# Side-chain substitutions in a nanobody designed against Rosistilla acylphosphatase

A protein surface built largely from loops poses a mixed chemical problem: a binder must cover scattered nonpolar side chains while satisfying the backbone and polar groups between them. Here that surface belongs to acylphosphatase from Rosistilla, and the binder is a 119-residue nanobody. Nothing has been assayed; all structures and effects on binding are model predictions.

Target sequence: MERIEVFYRGHVQGVGFRYNACEQADGLVVTGWVQNLPDRRVQMVAEGSVGDLKELLRRIDFSMSGNIRDKSVAWQAATGQLAPFQIKH

Starting nanobody: QVQLQESGGGLVQAGGSLRLSCAASGIIFSRAWMAWYRQTPGKQRERIAIISPSGKTLYVDSVKGRFTISRDDAKNTMYLQMNSLIPEDTAVYYCNLWDNRPGGGQEFWGRGTQVTVSS

Computed backbone of the complex, before any changes:
Amino acid sequence: MERIEVFYRGHVQGVGFRYNACEQADGLVVTGWVQNLPDRRVQMVAEGSVGDLKELLRRIDFSMSGNIRDKSVAWQAATGQLAPFQIKH
Amino acid sequence: QVQLQESGGGLVQAGGSLRLSCAASGIIFSRAWMAWYRQTPGKQRERIAIISPSGKTLYVDSVKGRFTISRDDAKNTMYLQMNSLIPEDTAVYYCNLWDNRPGGGQEFWGRGTQVTVSS
Repeated sequence: MERIEVFYRGHVQGVGFRYNACEQADGLVVTGWVQNLPDRRVQMVAEGSVGDLKELLRRIDFSMSGNIRDKSVAWQAATGQLAPFQIKH
Repeated sequence: QVQLQESGGGLVQAGGSLRLSCAASGIIFSRAWMAWYRQTPGKQRERIAIISPSGKTLYVDSVKGRFTISRDDAKNTMYLQMNSLIPEDTAVYYCNLWDNRPGGGQEFWGRGTQVTVSS
């Protein structure tokens, strides 16, 4: 079980990005959240298997390709404490 | 109101097996995420297994290959099959349910069932 912290830049706020990310998590065993940041980035924190996390990243990249200008991904040790994947306000 | 009731705990010799059940009422079971946690005295609860609404599972390393989480949505029941039990598995086991609703999820807990593994 692994953890990722992802920061998205581009036209990522006000375009349904967070709702799309939750839809893309469907069928995966992923916990964590996605939230808008004050600096116009979107933060995603997710825990799950390496395979499910890679698939989530792939699905978001594909579905939001026109909106994502840049992303950063950090792989970290999982906490095992995150709730099922959701929007954080 | 949502209620969760664990059963199937007890005393078992090392190497033995137990099957825990968690019966749920007052919830749409088919959309729920469910998990088993365990707790030893003086420690925080540890999530050991989780099952998604579609039936996909994830385990912590200490139980992987020995424990199996499953769900029967027709009976509103979740199970934990515990095989090859060791004394370190001695704990109170809790059923956990996350109702993934629009506008934010809601978490529910069972009362717990004791599992004791003797050497």

Numbering is sequential along each chain and follows no antibody scheme. Initially, the binder's Trp33 (CDR1), Lys56 and Leu58 (CDR2), and Trp98 (CDR3) pack against the target, while framework Arg47 hydrogen-bonds to the backbone of target Leu82. Each mutant carries two binder substitutions and is compared with the parent sequence, the best design so far.

## 1. Positions 33 and 102

The first mutant has phenylalanine in place of Trp33, which packs against target Val29 and Pro84, and isoleucine in place of Pro102, a CDR3 residue without steady contact. The pair is predicted to be strongly affinity-reducing. No reliable binding pose emerges. A smaller ring may bridge Val29 and Pro84 poorly, although either substitution could be responsible.

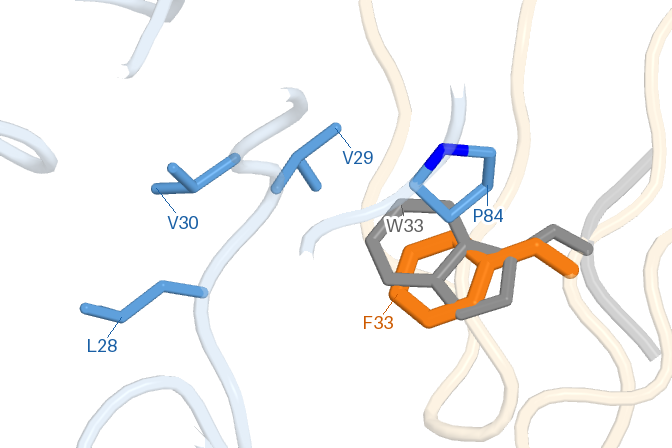
Phenylalanine in place of Trp33 near target Leu28, Val29, Val30 and Pro84, with the old side chain gray, the new one orange and target residues blue. These views use one predicted model apiece and draw its polar contacts as dashes; the discussion ignores those that don't recur across predictions.

## 2. Positions 50 and 54

In CDR2, valine stands in place of Ile50, which grazes target Val29 and Thr31, and aspartate in place of Ser54, which has no regular partner. This form performs far worse than the parent sequence in the model. The complex cannot be placed with confidence, and such sparse original contacts do not explain why.

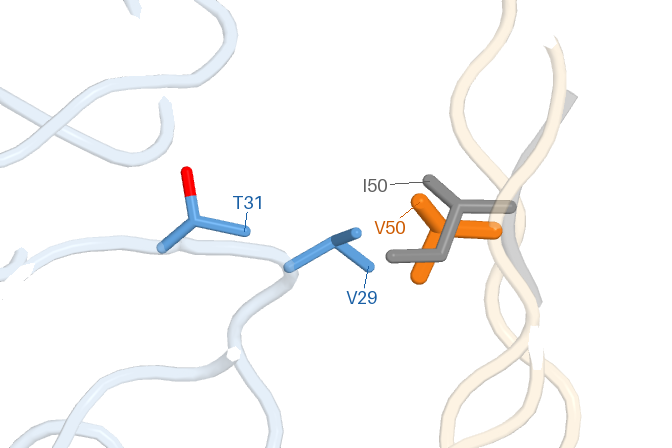
Valine in place of Ile50, with target Val29 and Thr31.

## 3. Positions 54 and 57

This mutant carries asparagine in place of the noncontacting Ser54 and serine in place of Thr57, which brushes target Val29. Predicted binding is improved, and both substitutions are kept.

Asn54 lightly touches target Gly27, and Ser57 still brushes Val29. Binder Arg47 gains packing and a backbone hydrogen bond with target Gln81, while binder Lys56 trades its bond to the Gly27 backbone for packing on Val29. The benefit may therefore come from a small reseating of the binder.

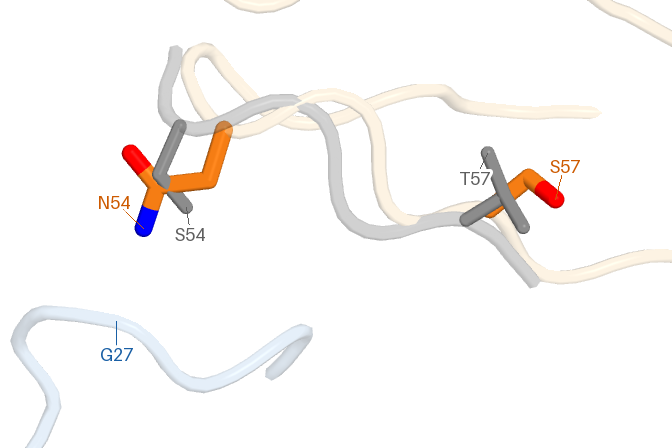
Asparagine in place of Ser54 and serine in place of Thr57, with target Gly27.

## 4. Positions 102 and 103

In CDR3, tyrosine is introduced in place of Pro102 and aspartate in place of Gly103; neither old residue holds a steady contact. The model indicates a stronger interface, and this mutant becomes the parent sequence.

Tyr102 packs against target Tyr19, Cys22, Glu23 and Asp26, hydrogen-bonds to Asp26, and forms a backbone-to-backbone bond with Ile87. Asp103 lies against target Ile87 and His89 and hydrogen-bonds to the histidine. Binder Lys56 also regains its bond to Gly27. The loop appears to acquire a new anchor, with tyrosine offering both a ring to cover the helix and a hydroxyl suited to a carboxylate.

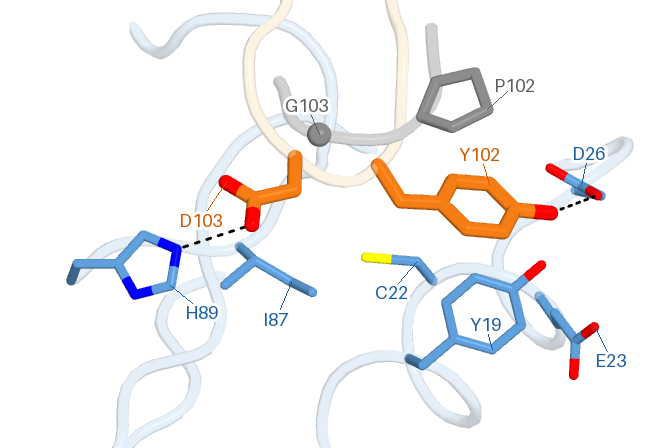
Tyrosine in place of Pro102 and aspartate in place of Gly103, with target Tyr19, Cys22, Glu23, Asp26, Ile87 and His89, and the old binder overlaid on the new pose.

## 5. Positions 102 and 103

Valine in place of Tyr102 and leucine in place of Asp103 alter the residues bonded to target Asp26 and His89. The computed verdict is destabilizing for binding. Neither new residue keeps a steady contact, suggesting that hydrophobicity alone cannot hold the loop on this partly polar patch.

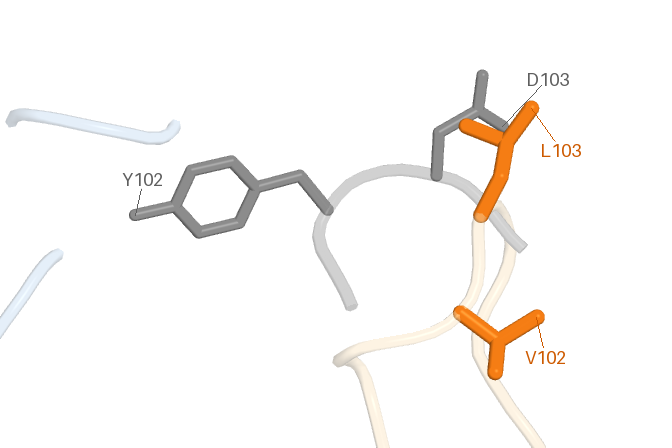
Valine in place of Tyr102 and leucine in place of Asp103, with the old binder overlaid on the new pose and no target residue near enough to draw.

## 6. Positions 59 and 98

Here tryptophan stands in place of Tyr59, a CDR2 residue grazing target Met1, and leucine in place of Trp98, which covers target Ala83 and Pro84. The substitutions are expected to reduce affinity sharply.

Trp59 remains marginal, and Leu98 reaches only Pro84. Binder Ile50 and Ser52 gain packing, but Lys56 loses its bond to target Gly27. Position 98 may need a broad ring to span both Ala83 and Pro84.

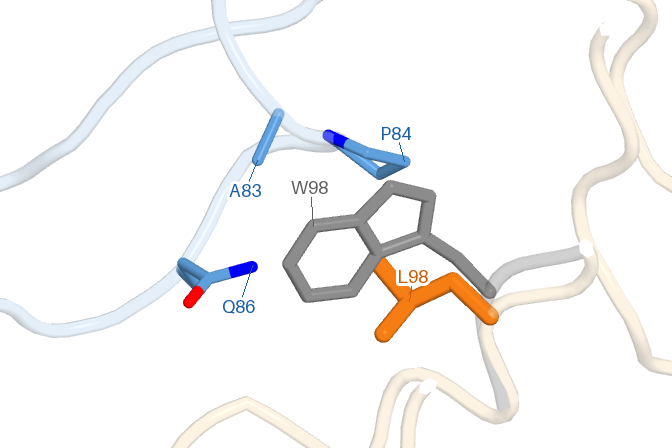
Leucine in place of Trp98, with target Ala83, Pro84 and Gln86.

## 7. Positions 33 and 102

Methionine in place of Trp33 alters the contact with target Val29 and Pro84, and phenylalanine in place of Tyr102 alters the residue on the target helix. Modelled performance falls far below that of the parent sequence, with no dependable pose. Methionine lacks the rigid indole and phenylalanine lacks the hydroxyl available to target Asp26; either loss could contribute.

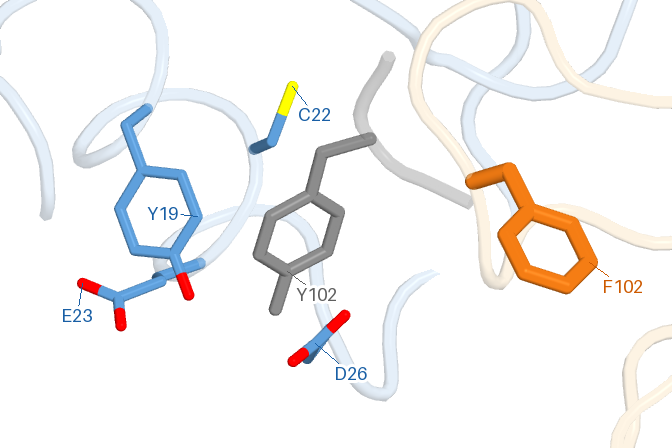
Phenylalanine in place of Tyr102, overlaid on the parent's pose, with target Tyr19, Cys22, Glu23 and Asp26.

## 8. Positions 101 and 103

This mutant has tyrosine in place of Arg101, which skims target Gln86, and serine in place of Asp103, which contacts Ile87 and His89. Binding is predicted to be impaired. Neither replacement engages the target steadily, and binder Tyr102 stops packing on Asp26. Serine may be too short to reach His89, loosening the neighboring tyrosine.

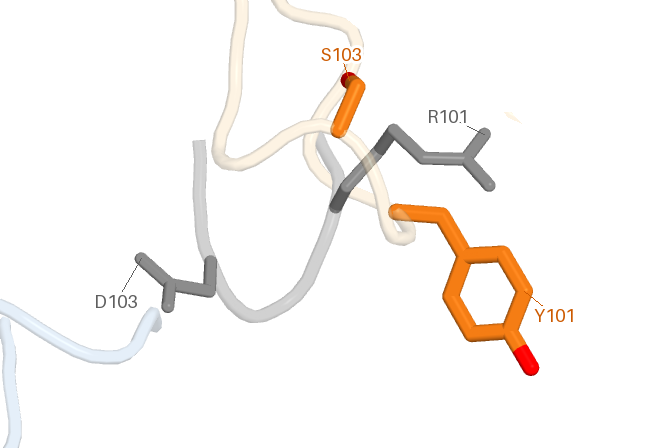
Tyrosine in place of Arg101 and serine in place of Asp103, with the old binder overlaid on the new pose and no target residue within drawing range.

## 9. Positions 50 and 102

Glutamine is placed at Ile50, which just reaches target Thr31, and glycine at Tyr102, which rests on the target helix. According to the model, the interface weakens greatly. No pose is well defined. Glycine removes the entire anchoring side chain and adds flexibility, a plausible cause, though the glutamine may share responsibility.

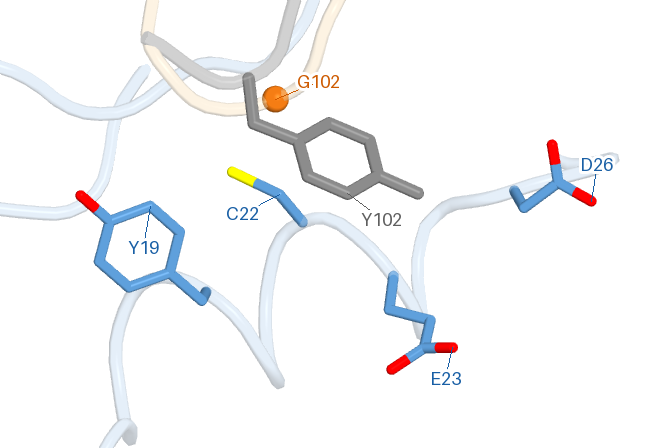
Glycine in place of Tyr102, with target Tyr19, Cys22, Glu23 and Asp26.

## 10. Positions 52 and 59

CDR2 receives tryptophan in place of both Ser52 and Tyr59, which lightly touch target Val29 and Met1, respectively. The predicted effect on binding is strongly destabilizing.

Trp52 packs on target Val29 and Thr31, while Trp59 has no steady partner. Binder Ile50 and Arg101 gain contacts, but Trp33 loses target Val29, Leu58 loses Gly48, and Tyr102 loses its bond to Asp26. The added bulk seems to displace established contacts.

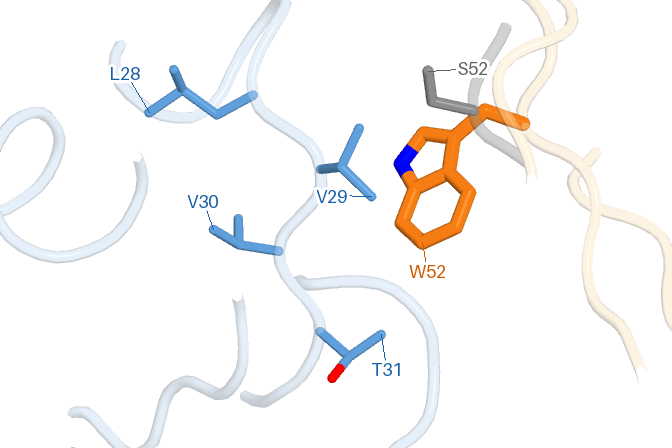
Tryptophan in place of Ser52, with target Leu28, Val29, Val30 and Thr31.

## 11. Positions 100 and 102

Serine stands in place of Asn100, which packs on target Pro84 and bonds to the Phe85 backbone, and leucine in place of Tyr102 on the helix. The prediction classes this pair as affinity-reducing. Both positions lose steady contact, and binder Asp103 leaves target Ile87. These CDR3 contacts probably support one another.

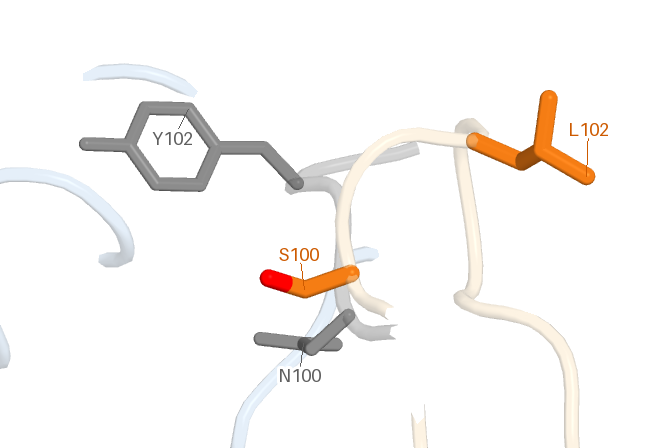
Serine in place of Asn100 and leucine in place of Tyr102, with the old binder overlaid on the new pose and no target residue close enough to show.

## 12. Positions 52 and 98

This mutant has alanine in place of Ser52, which grazes target Val29, and tyrosine in place of Trp98, which covers Ala83 and Pro84. It outperforms the parent sequence in the model and takes its place.

Ala52 packs on Val29, and Tyr98 retains Ala83 and Pro84 while hydrogen-bonding to target Gln86. A methyl group suits the valine, and the phenol combines a flat face with a polar tip. Together these gains apparently outweigh the loss of binder Lys56's bond to Gly27 and Asp103's packing on Ile87.

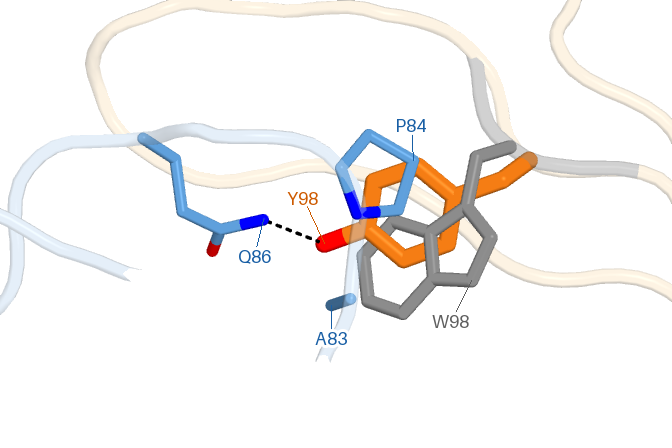
Tyrosine in place of Trp98, with target Ala83, Pro84 and Gln86.

## 13. Positions 98 and 103

Glutamine in place of Tyr98 changes the residue facing target Ala83, Pro84 and Gln86, and asparagine in place of Asp103 changes the partner of His89. Computed binding is severely impaired. Gln98 retains only Pro84, Asn103 disengages, and binder Tyr102 loses target Glu23 and Asp26. Amides appear to be poor stand-ins for the ring, the carboxylate, or both.

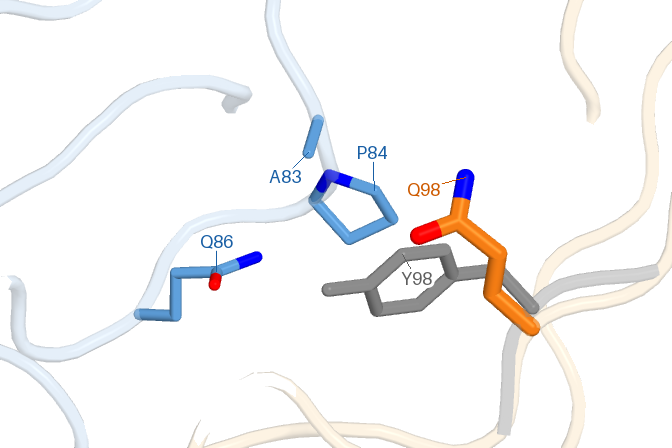
Glutamine in place of Tyr98, with target Ala83, Pro84 and Gln86.

## 14. Positions 58 and 102

Isoleucine stands in place of Leu58, which packs on target Val29 and Gly48, and leucine in place of the helix-facing Tyr102. The modelled interface is weaker.

Ile58 keeps both contacts and adds target Met1 and Ser49. Leu102 packs on Tyr19, Cys22 and Ile87 and preserves the backbone bond, but misses Glu23 and Asp26. Extra packing seemingly cannot make up for tyrosine's reach and hydroxyl.

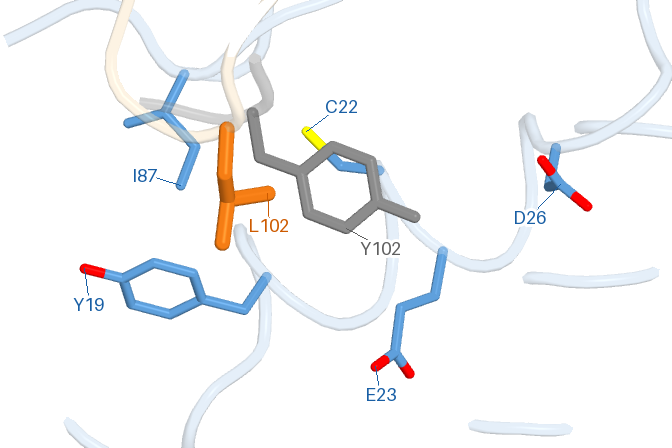
Leucine in place of Tyr102, with target Tyr19, Cys22, Glu23, Asp26 and Ile87.

## 15. Positions 103 and 104

This mutant carries glutamate in place of Asp103, the partner of target His89, and valine in place of Gly104, which skims Gln86 and Ile87. The change is predicted to destabilize binding. Glu103 bonds to His89 without packing against it, Val104 makes no steady contact, and binder Tyr102 stops packing on Asp26. A longer acid or a stiffer backbone may shift the loop.

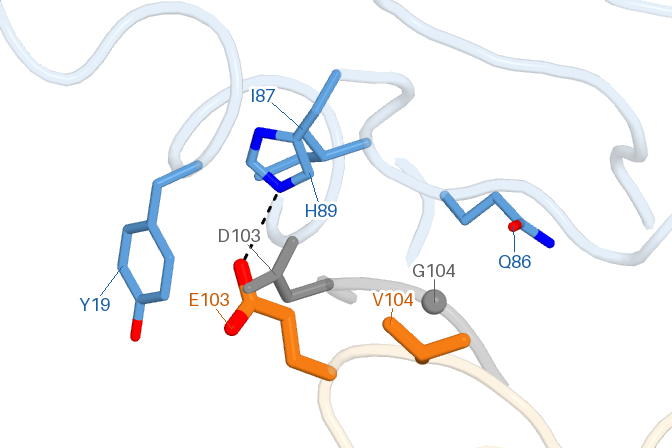
Glutamate in place of Asp103 and valine in place of Gly104, with target Tyr19, Gln86, Ile87 and His89.

## 16. Positions 56 and 104

Proline is introduced in place of Lys56, which packs on target Val29, and arginine in place of Gly104, beside Gln86 and Ile87. A large reduction in affinity is predicted. Pro56 still packs on Val29 and Arg104 finds no regular partner, so contacts explain little. Backbone strain in either loop is possible.

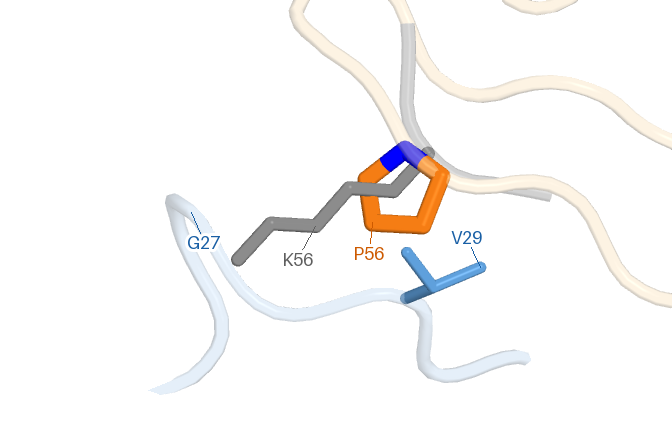
Proline in place of Lys56, with target Gly27 and Val29.

## The resulting design

Mutant 12 is the best overall, ranking far above the starting nanobody with a confidently predicted interface. It accumulates Ala52, Asn54, Ser57, Tyr98, Tyr102 and Asp103.

Final sequence: QVQLQESGGGLVQAGGSLRLSCAASGIIFSRAWMAWYRQTPGKQRERIAIIAPNGKSLYVDSVKGRFTISRDDAKNTMYLQMNSLIPEDTAVYYCNLYDNRYDGGQEFWGRGTQVTVSS

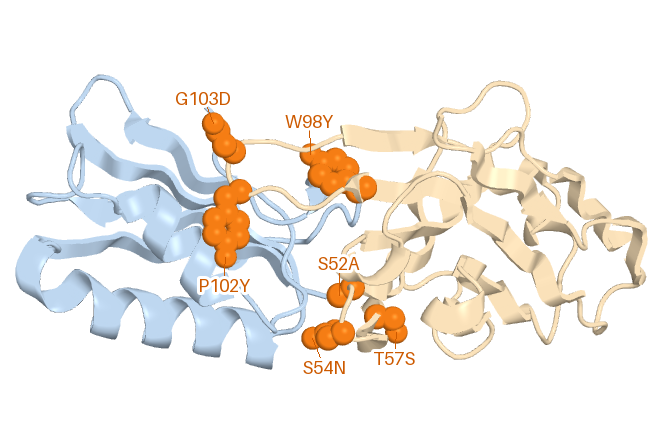
The final complex, with the target pale blue, the binder pale orange and side chains that differ from the start as orange spheres.

## What the predictions favor

Because substitutions come in pairs, individual preferences remain inferences. Around target Val29, the predictions favor nonpolar packing from binder Trp33, a small Ala52, Leu58 and the aliphatic stem of Lys56. Exposed target backbone takes polar partners: binder Asn54 at Gly27, and Arg47 at Gly80, Gln81 and Leu82.

In CDR3, they favor aromatic rings with polar tips. Tyr98 covers target Ala83 and Pro84 and bonds to Gln86, while Tyr102 covers the helix from Tyr19 to Asp26, bonds to Asp26 and pairs its backbone with Ile87. The short acid Asp103 complements target His89.

The predictions argue against shrinking Trp33, removing the ring at 98, replacing Tyr102 or Asp103, crowding positions 52 and 59 with tryptophan, and giving Gly104 a bulky side chain. Added contacts are a poor guide when they come at the expense of these anchors.